Designing a minibinder against 5-formyltetrahydrofolate cyclo-ligase

A loop tyrosine marked this site on the target, 5-formyltetrahydrofolate cyclo-ligase from Anaerovibrio, drawing side chains from both a helix and the tail of a 64-residue binder. All structures and binding effects described here were computed from modelled interfaces, not measured.

Target sequence: MEICDKKLLRREGMARRRGLTAGQRQEKSAAIAERLIHAELFRQAESVFCYISMENEVHTEAVLEAALAAGKAVSIPYVLDKAKGLMCAAQLQDMADLVAGEYNIPTLPPEKVVPVEPAAIDLVIVPGSAFDRAGHRIGMGGGYYDRFLGQAARAVRAAVAYECQLFDNIAADEHDQPMDYIFTEKTVYEI

Starting binder: GLSEEEKEVLESLGKALSEAESDEEKEEIFKEYMKKYPGFSKEALSDMIEIFVELKDDVKLFPR

Folding the sequences together gives this model.
Amino acid sequence: MEICDKKLLRREGMARRRGLTAGQRQEKSAAIAERLIHAELFRQAESVFCYISMENEVHTEAVLEAALAAGKAVSIPYVLDKAKGLMCAAQLQDMADLVAGEYNIPTLPPEKVVPVEPAAIDLVIVPGSAFDRAGHRIGMGGGYYDRFLGQAARAVRAAVAYECQLFDNIAADEHDQPMDYIFTEKTVYEI
Amino acid sequence: GLSEEEKEVLESLGKALSEAESDEEKEEIFKEYMKKYPGFSKEALSDMIEIFVELKDDVKLFPR
Repeated sequence: MEICDKKLLRREGMARRRGLTAGQRQEKSAAIAERLIHAELFRQAESVFCYISMENEVHTEAVLEAALAAGKAVSIPYVLDKAKGLMCAAQLQDMADLVAGEYNIPTLPPEKVVPVEPAAIDLVIVPGSAFDRAGHRIGMGGGYYDRFLGQAARAVRAAVAYECQLFDNIAADEHDQPMDYIFTEKTVYEI
Repeated sequence: GLSEEEKEVLESLGKALSEAESDEEKEEIFKEYMKKYPGFSKEALSDMIEIFVELKDDVKLFPR
């Protein structure tokens, strides 16, 4: 049965991961990061775009640190236009450059933003609220990744999710951008 | 875990957002709560964001 209610799926996916304890999220995130860091797609990537995680999301600090330590070009989301849901890839050279932004969300100070061409990105680490095994993704409703992934046309799309965020048969919209992989604490789903 | 104060604030936020009649009103409520409780734990702040996203479609505050 196809699940068409994006609002319901977003709520359920976020509620399921919120139902994990902080210790469970930390342990599962470590397992996800371990799988990702040792994947061939990560080893081969010279340019990696990866979000700075909030507590309830799959934690990305280990992935970001590993990419920096390996000498990869690392970039993070930087909001350009909230009304349009537009972001750029902003170069990250050191985790210490991050500051508390709006709503205490880590970001770069505007004067340190150095854009990275999306077409140069080899790997995008993709967050989401809900996923299915066909690679469909439900985000937070702003459309940032759907728009950005179209610009990063050659990048591998590696979703990170807790197993509890997987659903059966999510309905796709015409603007949705499917994932290539989903990394969970249990396994890697190759789409 | 969440403190008792954090649990009470999250419950209050959920109620206020559910009673709001427009997305504009929901966004204003969320901004006021985030301003009032900036010292809450990372878990509580993340939960506040998720409650807002659950109750407002088309959230563009976060690049996700």

That tyrosine, Tyr103, lay against binder Phe30, Lys31 and Met34 in helix 2 and Leu61 in the tail. The binder's helix 3 presented acidic side chains to target Arg17, Arg18, Arg25 and Asn56. This design served as the first running best.

Trial 1. With Phe30 to Tyr and Glu50 to Asp, the binder's predicted grip was looser than before. Tyr30 still lay against target Tyr103. In helix 3, Asp50 kept the salt bridges to target Arg17 and Arg18 and the hydrogen bond to Asn56, but no longer packed against Asn56. Neither mutation could be blamed alone, and both were dropped.

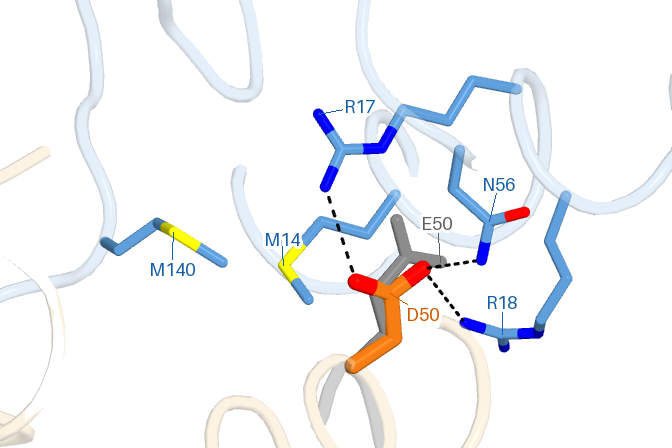
Glu50 to Asp near target Arg17, Arg18 and Asn56, with the old side chain gray, the new one orange and target residues blue. Throughout, dashed lines are the polar contacts of just the one model drawn; the text counts only contacts that most of the models share.

Trial 2. Met34 to Ile, Glu50 to Asn and Glu54 to Trp were estimated to diminish binding greatly and were discarded. No reliable bound structure emerged. The glutamates had both paired with target Arg18, so removing their charges may have spoiled the match to this basic patch.

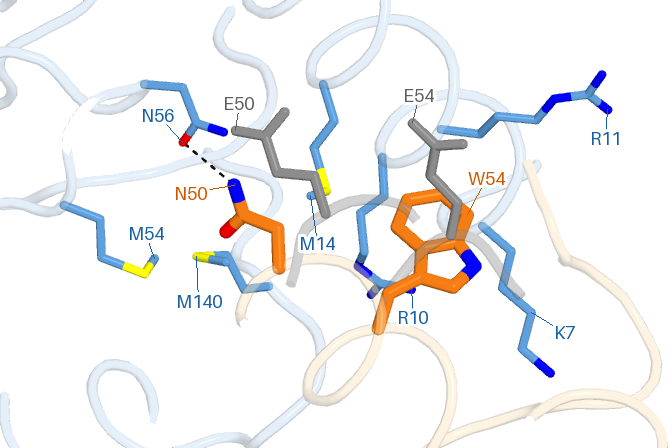
Glu50 to Asn and Glu54 to Trp, with target Arg11, Met14 and Asn56.

Trial 3. Asp58 to Leu with Phe62 to Asp, both in the tail, was predicted to be unfavorable and was not kept. Phe62 had rested on target Ile105 and Met140, whereas neither new residue held a lasting contact. A carboxylate probably suited that nonpolar surface poorly.

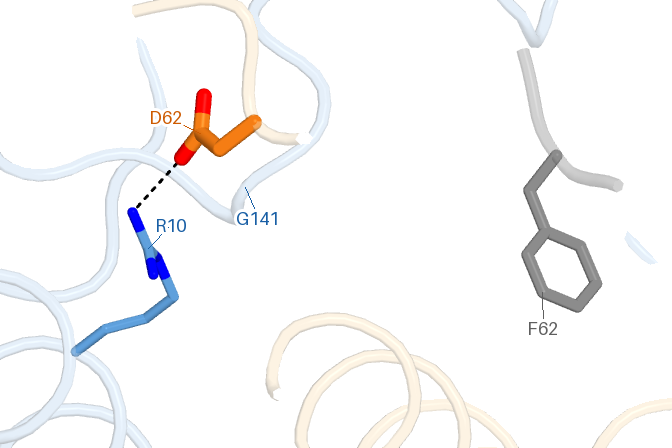
Phe62 to Asp near target Arg10 and Gly141, with the old binder laid onto the new pose.

Trial 4. Under Lys56 to Tyr and Lys60 to Pro, predicted affinity held about steady, leaving the running best unchanged. Position 56 had no regular partner either way. Pro60 gave up the lysine's packing, including that along target Lys82 to Gly85, but kept its backbone hydrogen bond to Tyr144, suggesting the packing was dispensable here.

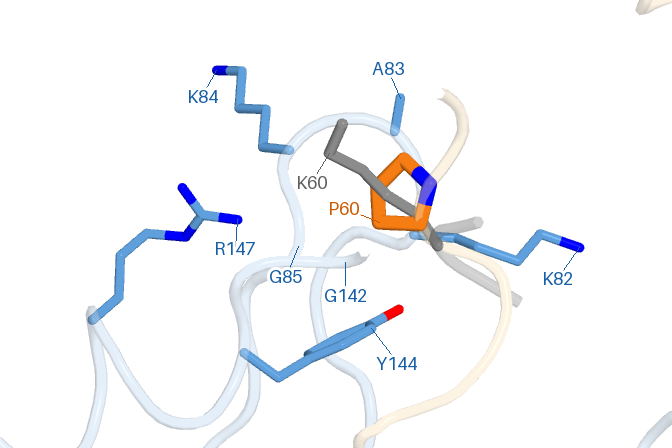
Lys60 to Pro, with target Lys82 to Gly85 and Tyr144.

Trial 5. The variant with Ser46 to Glu and Glu50 to Asp had a looser modelled grip and was set aside. In helix 3, Glu46 reached target Met54 and still bonded to Asn56, but the salt bridges from binder positions 50 and 43 to target Arg18 and Arg25, respectively, disappeared. Those losses may have outweighed the new contacts.

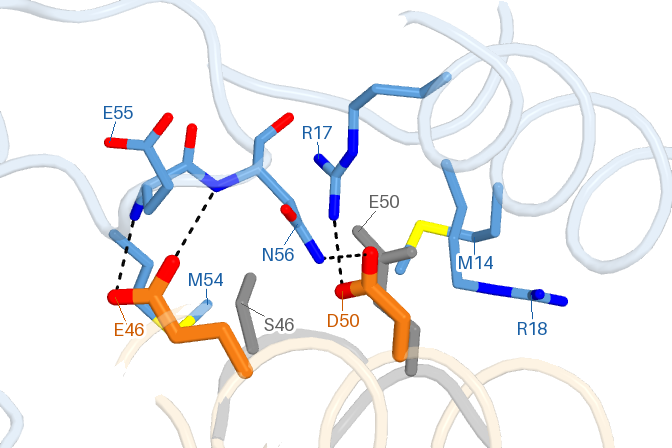
Ser46 to Glu and Glu50 to Asp, with target Arg17, Arg18, Met54 and Asn56.

Trial 6. Our model estimated that Ile49 to Gln and Val59 to Ile sharply diminished binding, so neither was kept. The binder could not be placed with confidence. Ile49 had covered target Met54 and Ile105, and a polar amide there seemed a likelier cause than the conservative tail mutation.

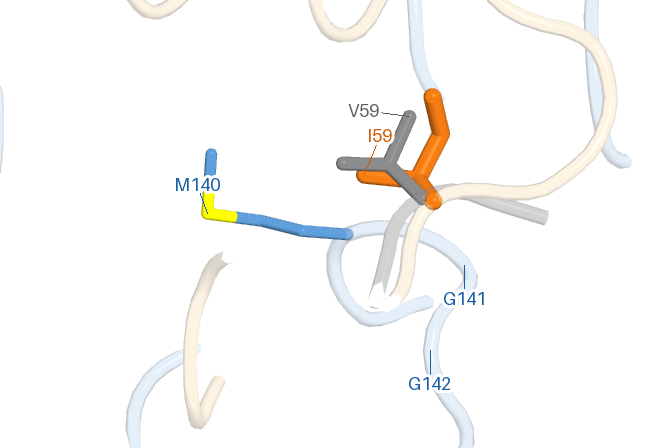
Val59 to Ile, with target Met140, Gly141 and Gly142.

Trial 7. Glu50 to Asp with Val59 to Ser was predicted to be favorable and became the running best. Asp50 bridged to target Arg17 but no longer Arg18, and Ser59 retained the backbone bond to Gly142. Binder Leu45 and Glu54 gained packing on target Asn104 and Ala15, respectively. Since Asp50 had also appeared in two poorer variants, its value could not be separated from its companions'.

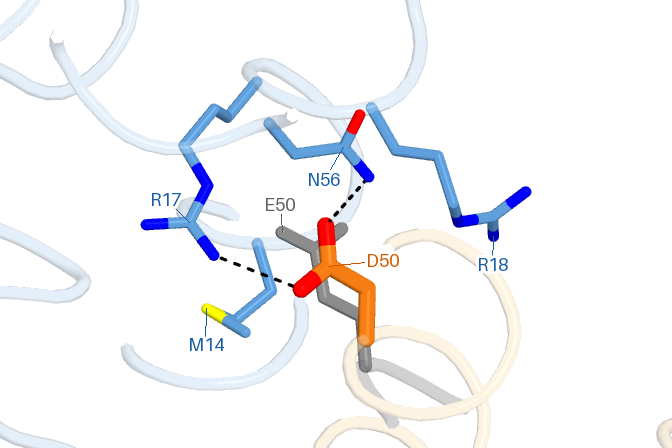
Glu50 to Asp, with target Met14, Arg17, Arg18 and Asn56.

Trial 8. Under Ser46 to Lys and Ile49 to Trp, predicted affinity fell steeply, and the running best stood. No dependable complex was obtained. Ser46 had hydrogen-bonded to target Asn56 and Ile49 had sat against Met54, so the larger side chains may have crowded helix 3 off that loop.

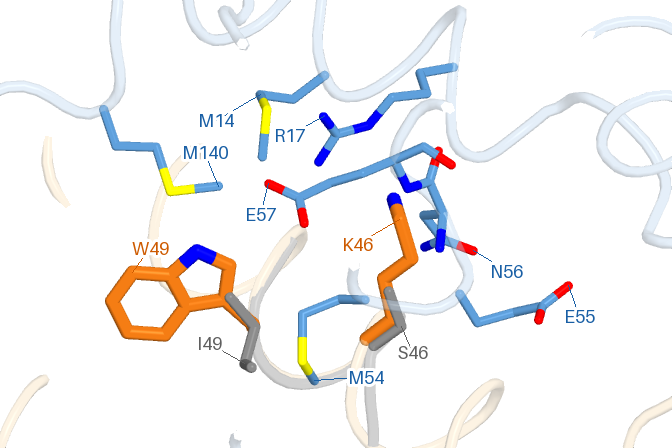
Ser46 to Lys and Ile49 to Trp, laid onto the earlier design's pose beside target Met54, Glu55 and Asn56.

Trial 9. With Met34 to Phe and Arg64 to Met, the predicted grip was tighter, and both mutations were carried forward. Phe34 stayed on target Tyr103, perhaps benefiting from ring-to-ring packing. At the tail's end, Met64 surrendered the salt bridge to target Glu57 and only grazed the surface, while the backbones of binder Val53 and Lys56 gained hydrogen bonds to target Arg10.

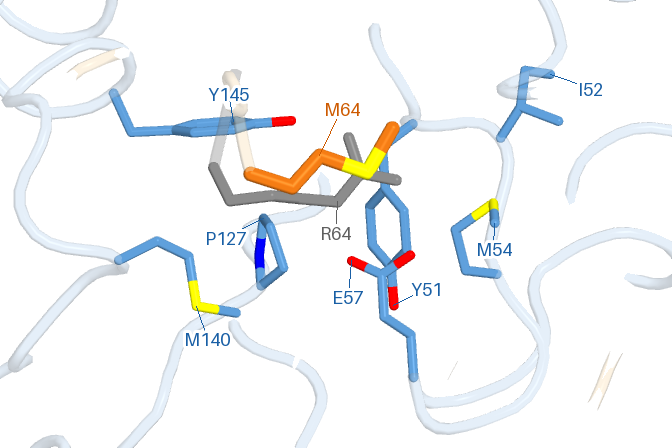
Arg64 to Met, with target Ile52, Glu57 and Met140.

Trial 10. Phe34 to Lys, Asp47 to Pro and Glu54 to Trp were estimated to diminish binding severely and were rejected. The binding mode was uncertain. Plausible causes included losing the ring against target Tyr103, removing acids near Arg18, and distorting the binder's helix 3 with proline.

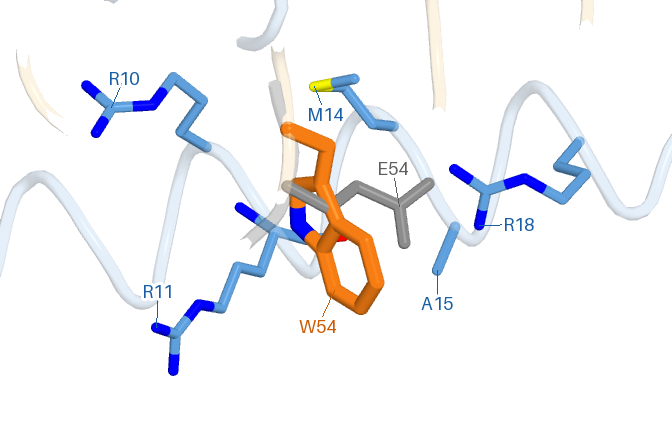
Glu54 to Trp, with target Arg11, Met14, Ala15 and Arg18.

Trial 11. Lys60 to Glu with Met64 to Arg was computed to be unfavorable and was dropped. Arg64 recovered its salt bridge to target Glu57, but Glu60 lost packing on Gly142 and Tyr144, and the recently gained bonds to Arg10 vanished. Proline had shed similar packing harmlessly in trial 4, so that loss alone was an unlikely explanation.

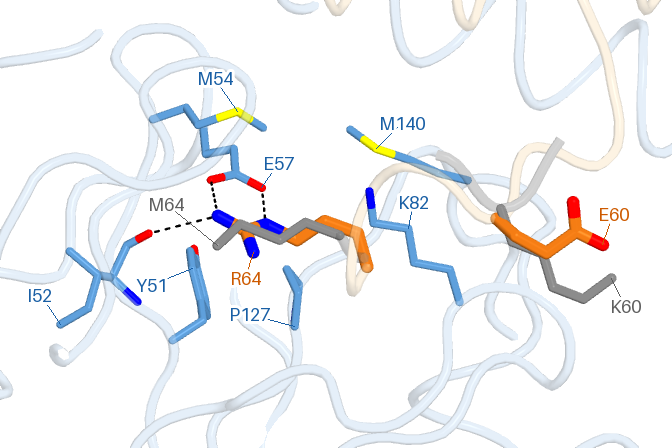
Lys60 to Glu and Met64 to Arg, with target Glu57, Lys82 and Met140.

Trial 12. Under Asp50 to Glu, Lys56 to His and Lys60 to Pro, expected affinity went far down, and none was retained. Glu50 regained target Arg18 and Pro60 still bonded to Tyr144. However, His56 left the interface, and binder positions 53, 56 and 57 lost backbone bonds to target Arg10. Lys56 had been unengaged in trial 4, which may explain why replacing it was tolerated then.

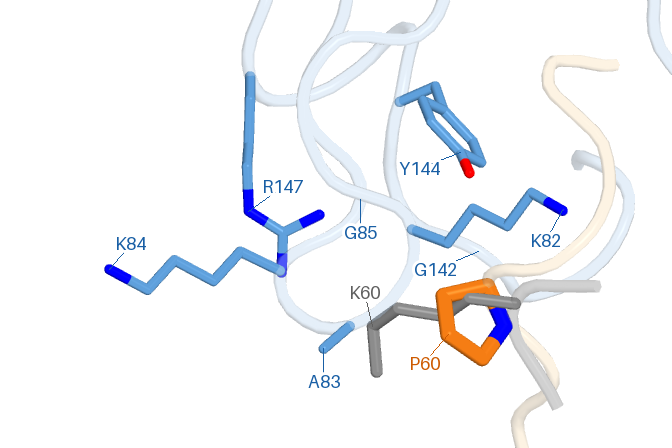
Lys60 to Pro, with target Lys82, Ala83, Gly142 and Tyr144.

Trial 13. The variant with Lys31 to Glu and Asp47 to Ala had a much looser predicted grip and was discarded. Glu31 added a hydrogen bond to target Tyr103, but Ala47 lost both the contact with Arg18 and the hydrogen bond to Asn56. A methyl group probably could not stand in for the carboxylate.

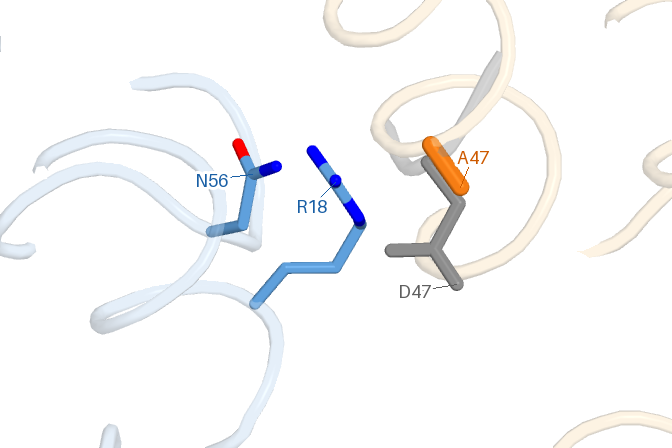
Asp47 to Ala, with target Arg18 and Asn56.

Trial 14. Our model estimated that Asp47 to Trp and Ser59 to Asn greatly diminished binding, so the running best remained. Asn59 made backbone bonds to target Gly141 and Gly142. Trp47 still leaned on target Arg18 but lacked the Asn56 bond, suggesting, with trial 13, that position 47 needed polar chemistry more than bulk.

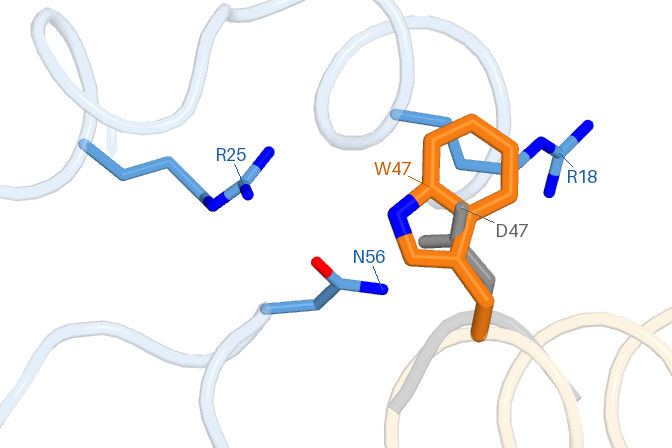
Asp47 to Trp, with target Arg18, Arg25 and Asn56.

Trial 15. Phe34 to Leu with Ile49 to Leu was predicted to be strongly unfavorable and was not adopted. Leu34 still met target Tyr103, and Leu49 touched Met54 as well as Ile105, so the local contacts did not explain the decline. Binder Val53 did lose hold of target Arg10, hinting at a shift in helix 3.

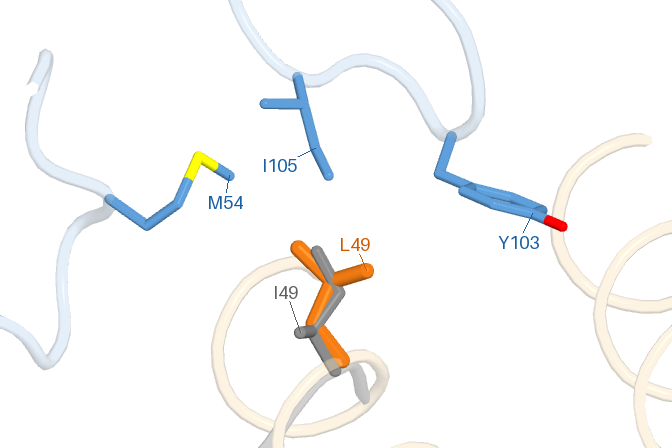
Ile49 to Leu, with target Met54, Tyr103 and Ile105.

Trial 16. Under Leu45 to Gln, Asp57 to Gly and Met64 to Arg, predicted affinity went up, giving a new running best. In helix 3, Gln45 traded packing on target Met54 for a hydrogen bond to Asn104. Gly57 lost a salt bridge to target Lys7 but kept its backbone bond to Arg10. Arg64 again paired with target Glu57 and bonded to the Ile52 backbone. Given trials 9 and 11, the arginine alone could not be credited.

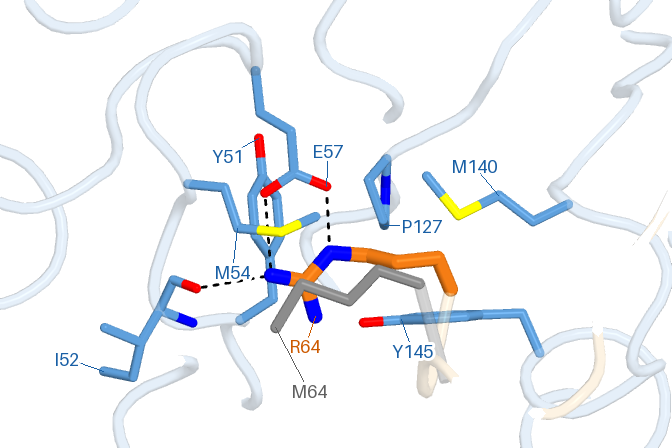
Met64 to Arg, with target Tyr51, Ile52, Glu57 and Met140.

Trial 17. With Asp23 to Asn and Leu55 to Asp, the modelled grip was about the same, and neither was kept. Position 23, in helix 2, had no stable partner, and Leu55 had only brushed target Arg11, so there was probably little to lose.

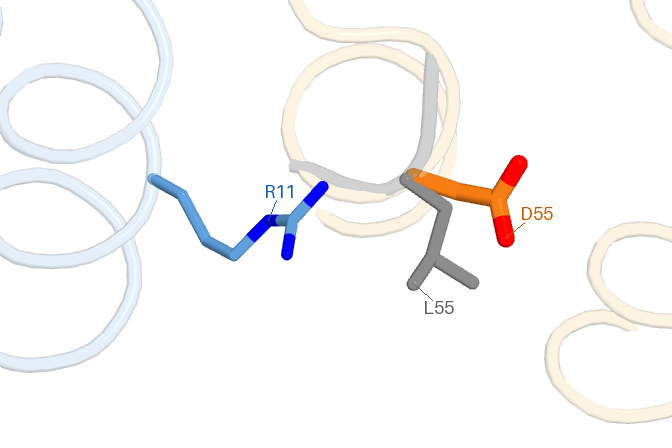
Leu55 to Asp, with target Arg11.

The overall best came from trial 16 and was predicted to bind far better than the start. It carried Met34 to Phe, Leu45 to Gln, Glu50 to Asp, Asp57 to Gly and Val59 to Ser.

Final binder: GLSEEEKEVLESLGKALSEAESDEEKEEIFKEYFKKYPGFSKEAQSDMIDIFVELKGDSKLFPR

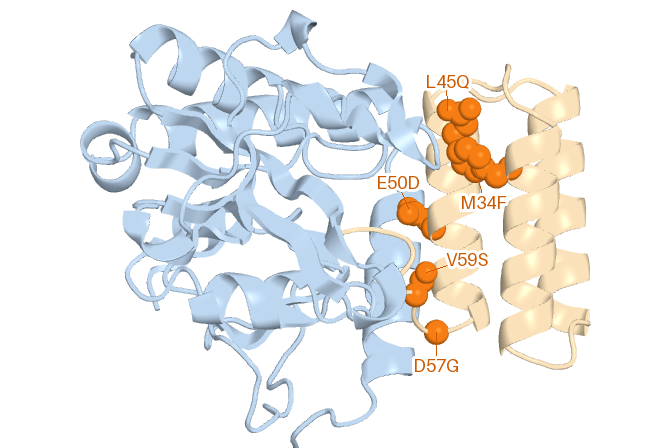
The final complex, with the target pale blue, the binder pale orange and side chains that differ from the start as orange spheres.

Because mutations always came in groups, the preferences at single positions remained inferences. In the binder's helix 3, the predictions favored acidic Asp47, Asp50 and Glu54 facing the target patch of Arg17, Arg18 and Asn56, along with a small, polar Ser46, a branched, nonpolar Ile49 against target Met54, and Gln45 bonding to target Asn104. They favored aromatic Phe34 and Phe62 on the surface formed by target Tyr103, Ile105 and Met140. The tail also held on through its backbone at positions 57, 59 and 60, while Arg64 fitted target Glu57 without being essential. The predictions argued against stripping the acids from helix 3's binding face, enlarging position 46, replacing Ile49 even with leucine, or putting charge at positions 34 and 62.